# A helical minibinder against FliJ

The binder covers a long, mostly helical stretch of FliJ, a flagellar export protein from Notoacmeibacter. Hydrophobic side chains are scattered along this surface, with arginines and acidic residues between and beside them, and the 66-residue minibinder lays two helices against it. Every structure and outcome described here comes from computation, and none has been measured at the bench.

Target sequence: MIATLSRLRAQREQERDRLRILLMGVEREMDEIESLIARDNQSLDRFVGMIGKRRGALREQAESLRESIKALSLDLKREERWMDNIRDDQRRAEHESATLAREEDLANRLSSDDI

Starting binder sequence: MTIDEKFEAKLYELFQKLFKLPDDFIAADNADVNGNGMKIYEDYAKKSEKTLKEIEKAMKDYKESQ

Computed backbone of the complex, before any changes:
Amino acid sequence: MIATLSRLRAQREQERDRLRILLMGVEREMDEIESLIARDNQSLDRFVGMIGKRRGALREQAESLRESIKALSLDLKREERWMDNIRDDQRRAEHESATLAREEDLANRLSSDDI
Amino acid sequence: MTIDEKFEAKLYELFQKLFKLPDDFIAADNADVNGNGMKIYEDYAKKSEKTLKEIEKAMKDYKESQ
Repeated sequence: MIATLSRLRAQREQERDRLRILLMGVEREMDEIESLIARDNQSLDRFVGMIGKRRGALREQAESLRESIKALSLDLKREERWMDNIRDDQRRAEHESATLAREEDLANRLSSDDI
Repeated sequence: MTIDEKFEAKLYELFQKLFKLPDDFIAADNADVNGNGMKIYEDYAKKSEKTLKEIEKAMKDYKESQ
């Protein structure tokens, strides 16, 4: 069970990292477009429609990527808590088993010492 | 072609190039199986910066021609 959960978590983490890199690209293009407009808005007058359409598409892409990244981050946090709980249960069970084994060994030794 | 028409044709070509670069980046990142996403991004960023500078130069040259 833990090995399967670890593999799924690694896949989600890798996907989140991929989406973060894609978001970097979208945000870069948005910044480049804004820089051009700020530098010389008048020279771009004939291209206002095309630039506006591209900015709208980029904003929509960025919003979608941010939402996907947020959802993956919440899933990763939940999965980490589940794995921690499983590890804690395993440690408690191992301690109980070790305690029972020591008690059984002591009882066996006491029994074998009878005359 | 007039100076205005040459400028508009050049700028249209450069914007098409600029807008295509992120699409190529996304396609390359989707096809990547080796975890090279940052290198793919860096290659895209370099080409994008070069194209941006070409746009800025075209705008500057046009303004000086006026």

Each step modifies the template, meaning the best design so far, and is judged against it.

## Around target Leu44, Phe47 and Met50

We begin with D4K+M59L. Binder Asp4 has no lasting contact with FliJ, while Met59, on the second helix, rests against target Asp40 and Leu44. The pair is predicted to outperform the starting design and becomes the template. Lys4 finds no steady partner either, and Leu59 keeps only Leu44. Leucine may suit that hydrophobic neighbor better than flexible methionine does, but the two substitutions cannot be credited separately.

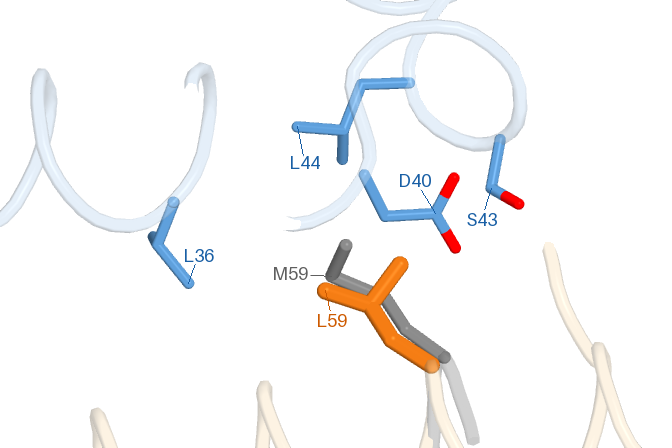
M59L beside target Leu36, Asp40, Ser43 and Leu44, with the old side chain in gray, the new one in orange and target residues in blue. In every panel, a dashed line is a polar contact in that particular model; the discussion ignores those that don't recur across predictions.

F19D replaces a first-helix phenylalanine that lies against target Ile33, Met50 and Arg54 and makes a backbone hydrogen bond to that arginine. With this substitution in place, the binder is expected to hold FliJ far more loosely, so the template stays. Asp19 only grazes target Lys53 and Arg54, and the binder shifts, losing packing against target Ile21, Glu29 and Leu36. The nearby positive charges apparently cannot compensate for putting a carboxylate where a ring covered nonpolar surface.

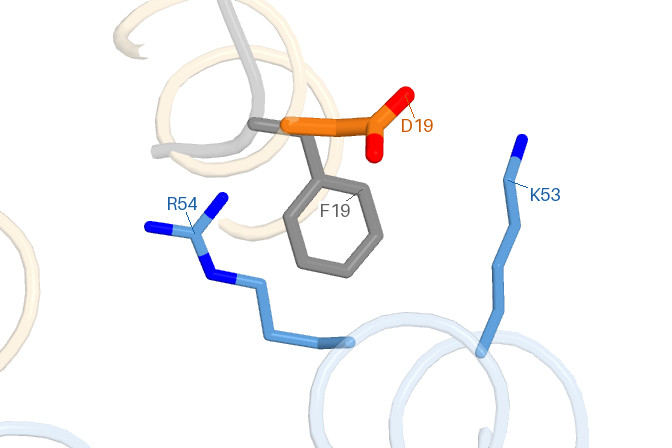
F19D with target Lys53 and Arg54, the earlier binder superposed on the new pose.

F7L+L11P alters binder Phe7, which touches target Ser43, and Leu11, which touches target Phe47. The computed verdict on binding is unfavorable, and neither is kept. Leu7 has no stable contact, Pro11 still meets Phe47, and binder Glu56 comes away from target Arg39. Proline lacks the amide hydrogen a helix normally uses and may distort this one, though losing the ring at position 7 could also contribute.

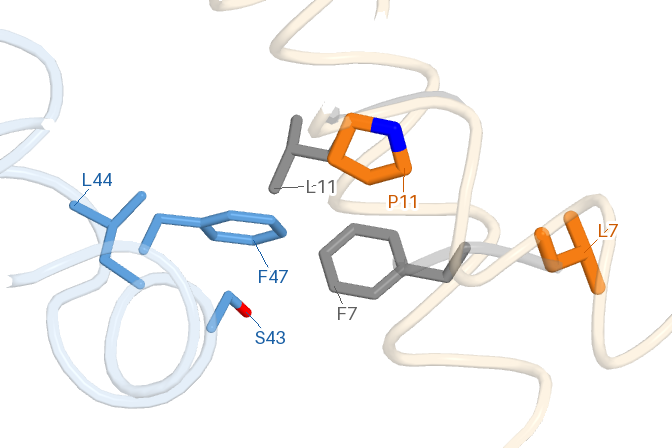
F7L+L11P with target Ser43, Leu44 and Phe47.

## The central stretch and target Arg54

I55S changes a second-helix isoleucine that sits against target Leu36. Edited this way, the binder is predicted to bind far less strongly, and the template is unchanged. The variant cannot be placed reliably on FliJ, so its contacts are unknown. Small, polar serine probably removes hydrophobic packing that supports the interface, the binder's own fold, or both.

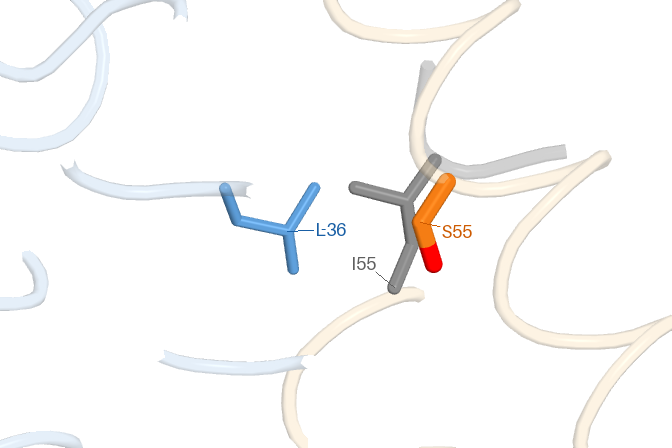
I55S with target Leu36, the variant superposed on the template's pose.

Y44H acts earlier on the same helix, where Tyr44 lies over target Gly25 and Arg28 and hydrogen bonds to the Gly25 backbone. Carrying histidine, the modelled binder engages FliJ far less readily, so tyrosine stays. His44 scarcely reaches Gly25, and binder Ile26 loses target Leu22, although binder Phe19 gains target Ile51 and binder Lys63 pairs with target Asp40. Glycine leaves a shallow hollow on a helix, and the smaller, more polar ring may cover it poorly.

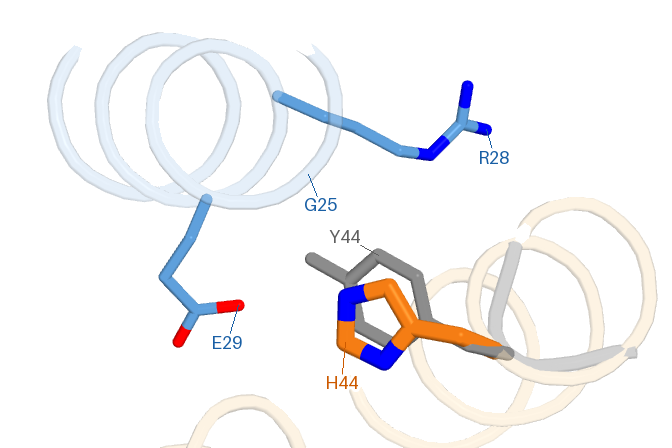
Y44H with target Gly25, Arg28 and Glu29.

D24E lengthens a first-helix aspartate that has no persistent contact with FliJ. Predicted affinity falls below that of the template, and the substitution is dropped. Glu24 is likewise unengaged; elsewhere, binder Glu49 gains a salt bridge to target Arg28 and binder Ile26 again loses target Leu22. The effect may be indirect, since the contacts at position 24 do not explain it.

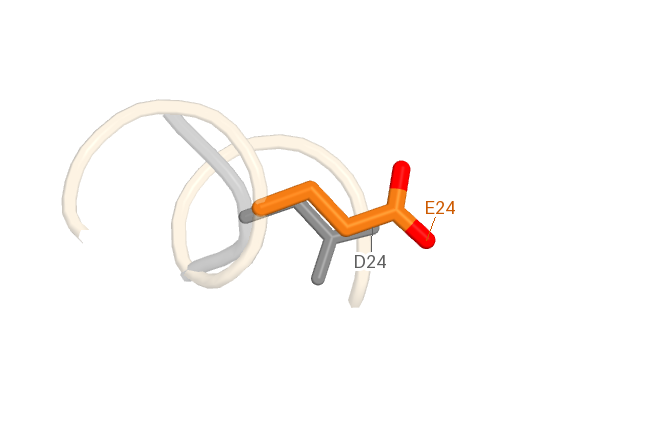
D24E, with no target residue near enough to be drawn.

S48I replaces the second-helix serine that hydrogen bonds to target Glu32. The variant is predicted to underperform the template by a wide margin and is set aside. Ile48 presses against Glu32 with no hydrogen bond to offer. Binder Lys63 pairs with target Asp40, but binder Phe19, Ile26 and Tyr44 lose target Ile33, Leu22 and Arg28, respectively. A bulky nonpolar group against a carboxylate is probably costly, and it may also wedge the helices apart.

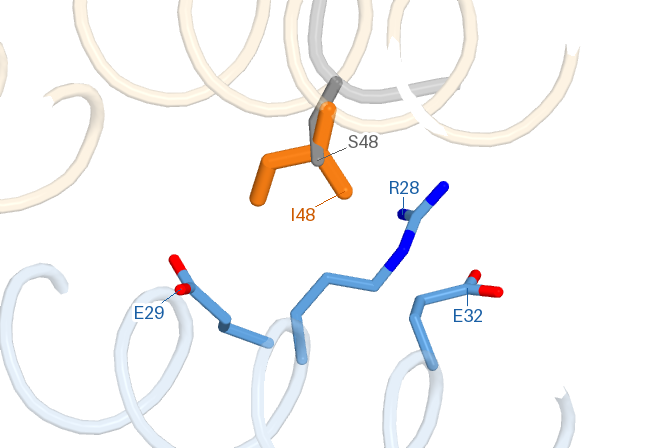
S48I with target Arg28, Glu29 and Glu32.

D23E+E49M involves both binder helices: Asp23 forms a salt bridge with target Arg54, while Glu49 only brushes target Arg28 and Glu32. Once both are changed, predicted binding is far looser, and the template stands. Glu23 retains only a glancing contact with Arg54, as Met49 does with Arg28. The salt bridge may depend on aspartate's shorter reach, but removing a negative charge near Arg28 could also matter.

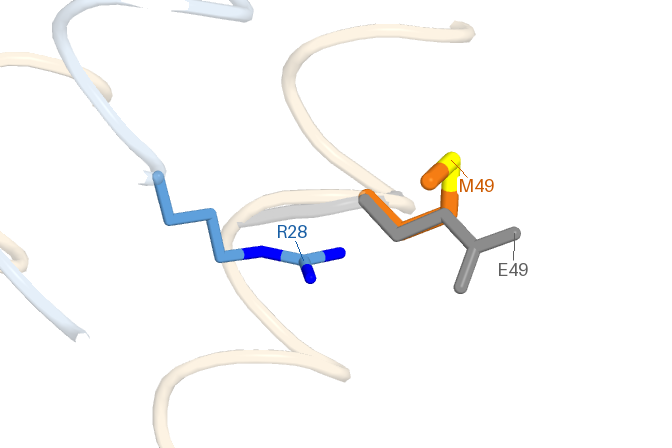
E49M with target Arg28.

F19H returns to the binder phenylalanine that covers target Ile33, Met50 and Arg54. Here the prediction for binding is strongly unfavorable, and Phe19 is retained. No dependable arrangement of the complex emerges. Taken with the aspartate variant, this suggests that the site needs a large hydrophobic side chain and that a smaller, polar aromatic ring is insufficient.

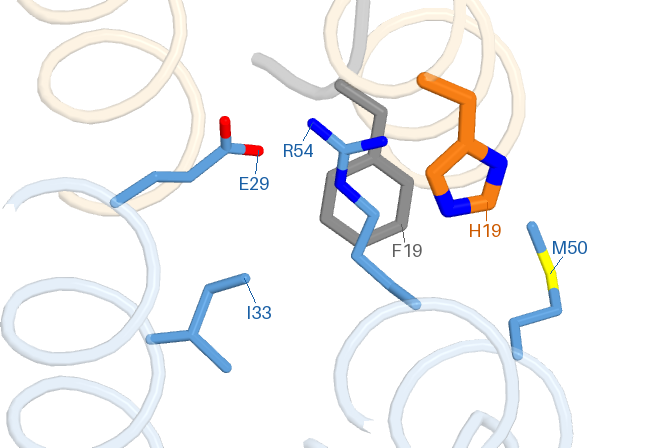
F19H with target Glu29, Ile33, Met50 and Arg54.

Y12F removes the hydroxyl from binder Tyr12, whose ring meets target Phe47 and Met50 nearby. With this edit, the binder is expected to bind about as strongly, and the template keeps tyrosine. Phe12 holds the same partners, although binder Glu8 no longer rests against target Arg46. The ring seems to do the work, as one would expect on a nonpolar patch.

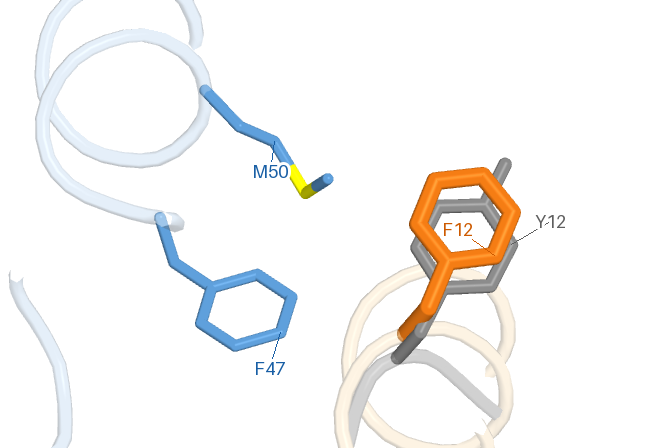
Y12F with target Phe47 and Met50.

## From target Arg18 to Glu29

D29V sits late in the binder's first helix, where Asp29 lies against target Arg18 and Leu22 and forms a salt bridge with the arginine. The binder is now predicted to engage FliJ more readily, and D29V joins the template. Val29 keeps both neighbors without the salt bridge. An exposed ion pair often contributes little in water, and valine probably makes a better partner for Leu22 and the aliphatic stem of Arg18.

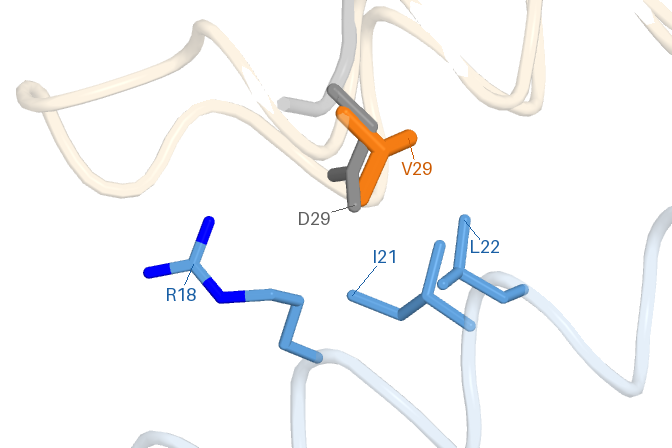
D29V with target Arg18, Ile21 and Leu22.

N30D+Y41I changes binder Asn30, now only in light contact with target Arg18 and Leu22, and binder Tyr41, which spreads over target Met24, Gly25 and Arg28. Computed affinity stands far below the template's, so neither is carried forward. Asp30 gains a salt bridge to Arg18, and Ile41 meets target Ile21 and Met24. The hydrogen bonds made by binder Phe19 and Tyr44 disappear, and binder Leu52 leaves target Leu36. Exchanging a flat ring for a branched side chain may unsettle the interface, though the new aspartate could share the blame.

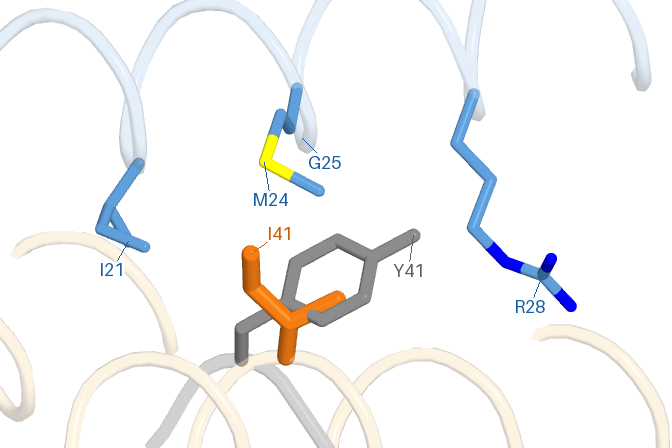
Y41I with target Ile21, Met24, Gly25 and Arg28.

P22G replaces a proline within the binder's first helix that leans on target Glu29. This variant is predicted to outperform the template and takes its place. Gly22 hardly contacts target Glu29 or Arg54; binder Glu49 gains a salt bridge to target Arg28, and binder Tyr44 gives up its hydrogen bond to target Gly25. Glycine is itself a poor helix former, but removing proline may relieve backbone strain and let the binder settle.

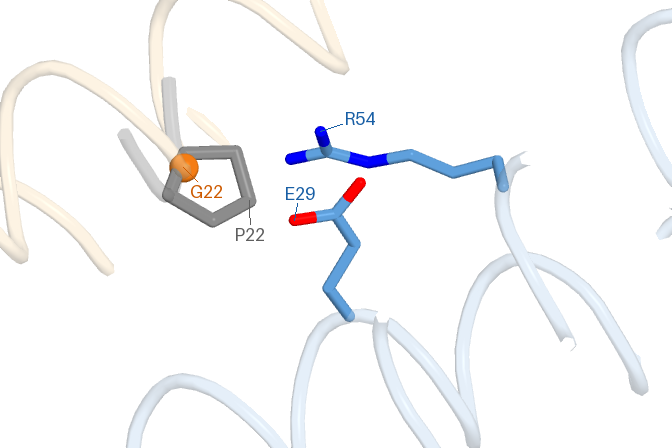
P22G with target Glu29 and Arg54.

## Along the binder's second helix

E56V removes a binder glutamate that lies along target Arg39 and forms a salt bridge with it. With valine in place, the modelled binder holds FliJ much as before, and the template is unchanged. Val56 still touches Arg39, and binder Asp32 gains a backbone hydrogen bond to target Arg18. The charge at position 56 appears dispensable, unless that distant gain offsets its loss.

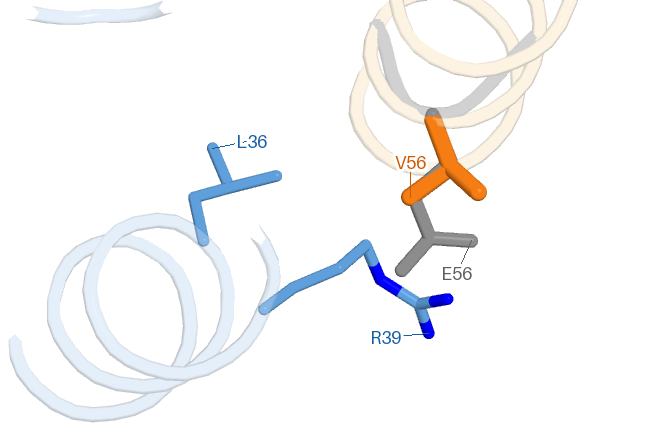
E56V with target Leu36 and Arg39.

Y41W enlarges binder Tyr41, which covers target Met24, Gly25 and Arg28 and in this template also hydrogen bonds to Arg28. The computed verdict is neutral, and tyrosine stays. Trp41 keeps only Met24, while binder Tyr44 picks up Arg28. The neighboring rings may be able to share this surface in more than one way.

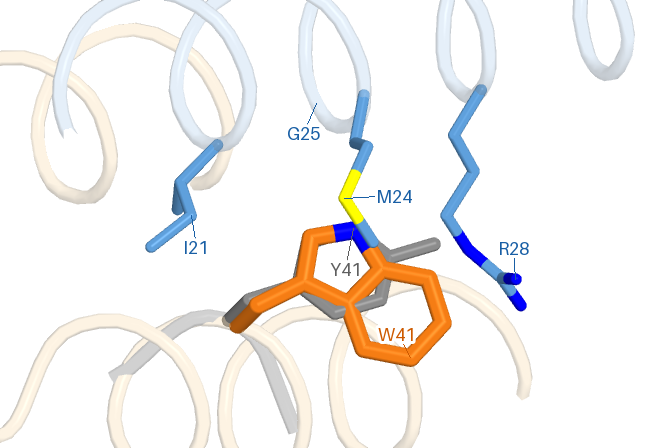
Y41W with target Ile21, Met24, Gly25 and Arg28.

L52V shortens the binder leucine that rests on target Glu32 and Leu36. So edited, the binder is predicted to bind about as strongly, and the template keeps leucine. Val52 reaches both partners, although binder Phe15 loses target Phe47 and binder Glu49 loses its salt bridge to target Arg28. A smaller hydrophobic side chain seems sufficient here.

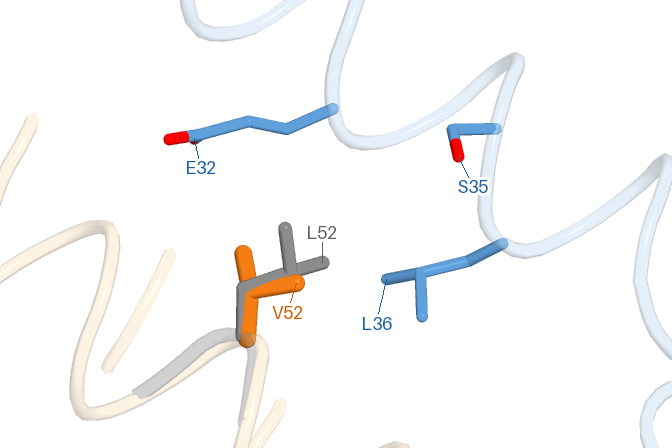
L52V with target Glu32, Ser35 and Leu36.

Y62D lies near the binder's C terminus, where Tyr62 just skims target Ser43. The variant is expected to engage FliJ about as readily as before and is not adopted. Asp62 hydrogen bonds to Ser43, and binder Phe7 settles against the same serine. At this edge of the interface, a new hydrogen bond probably does little more than replace one to water.

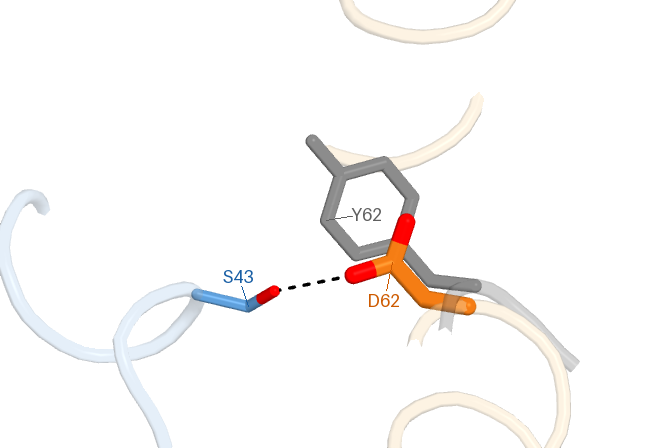
Y62D with target Ser43.

Y41F takes the hydroxyl from binder Tyr41, the residue that spans target Met24, Gly25 and Arg28 and hydrogen bonds to the arginine. Predicted affinity is about level with that of the template, which stays. Phe41 covers the same residues without the hydrogen bond. Since tryptophan is also tolerated, an aromatic face is probably what counts; the isoleucine result agrees, although N30D confounds it.

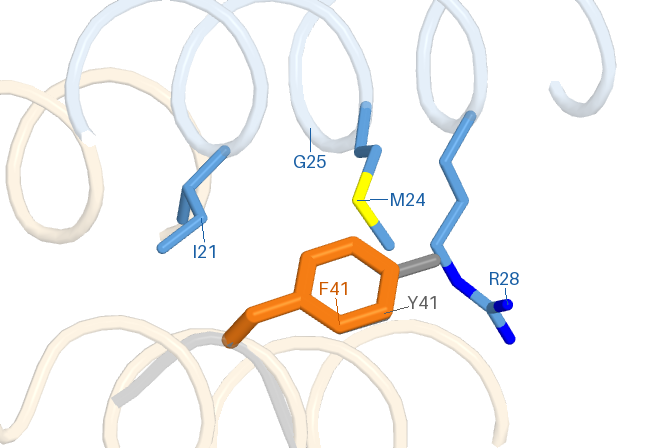
Y41F with target Ile21, Met24, Gly25 and Arg28.

## The interface as a whole

The best design of the series carries D4K+P22G+D29V+M59L. It is predicted to bind far better than the starting design, and its interface is modelled with confidence.

Final binder sequence: MTIKEKFEAKLYELFQKLFKLGDDFIAAVNADVNGNGMKIYEDYAKKSEKTLKEIEKALKDYKESQ

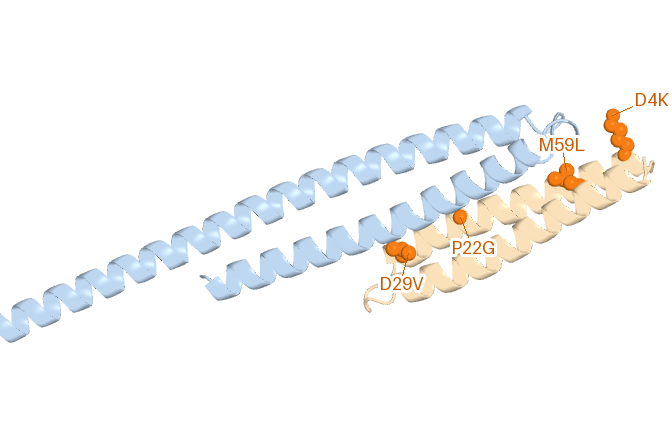
The final complex, with FliJ in pale blue, the binder in pale orange and the side chains that differ from the start as orange spheres.

The predictions favor a binder that covers FliJ's nonpolar surface with both helices. On the first, that means Phe19 against target Met50 and Arg54, an aromatic ring at position 12, and valine over aspartate at position 29. Binder Leu11 and Phe15 complete the cluster around target Phe47, though Phe15 is untested. On the second helix, they favor Tyr44 over target Gly25, an aromatic residue at 41, small, hydrogen-bonding Ser48 opposite target Glu32, and Ile55 against target Leu36. Leucine or valine serves at binder position 52, and leucine fits at 59.

Salt bridges seem less decisive: those from binder positions 29 and 56 can go, while Asp23 is prudent to keep opposite target Arg54. The predictions argue against polar replacements at binder positions 19 and 55, histidine at 44, hydrophobic bulk at 48, glutamate at 24 and, probably, proline within the first helix.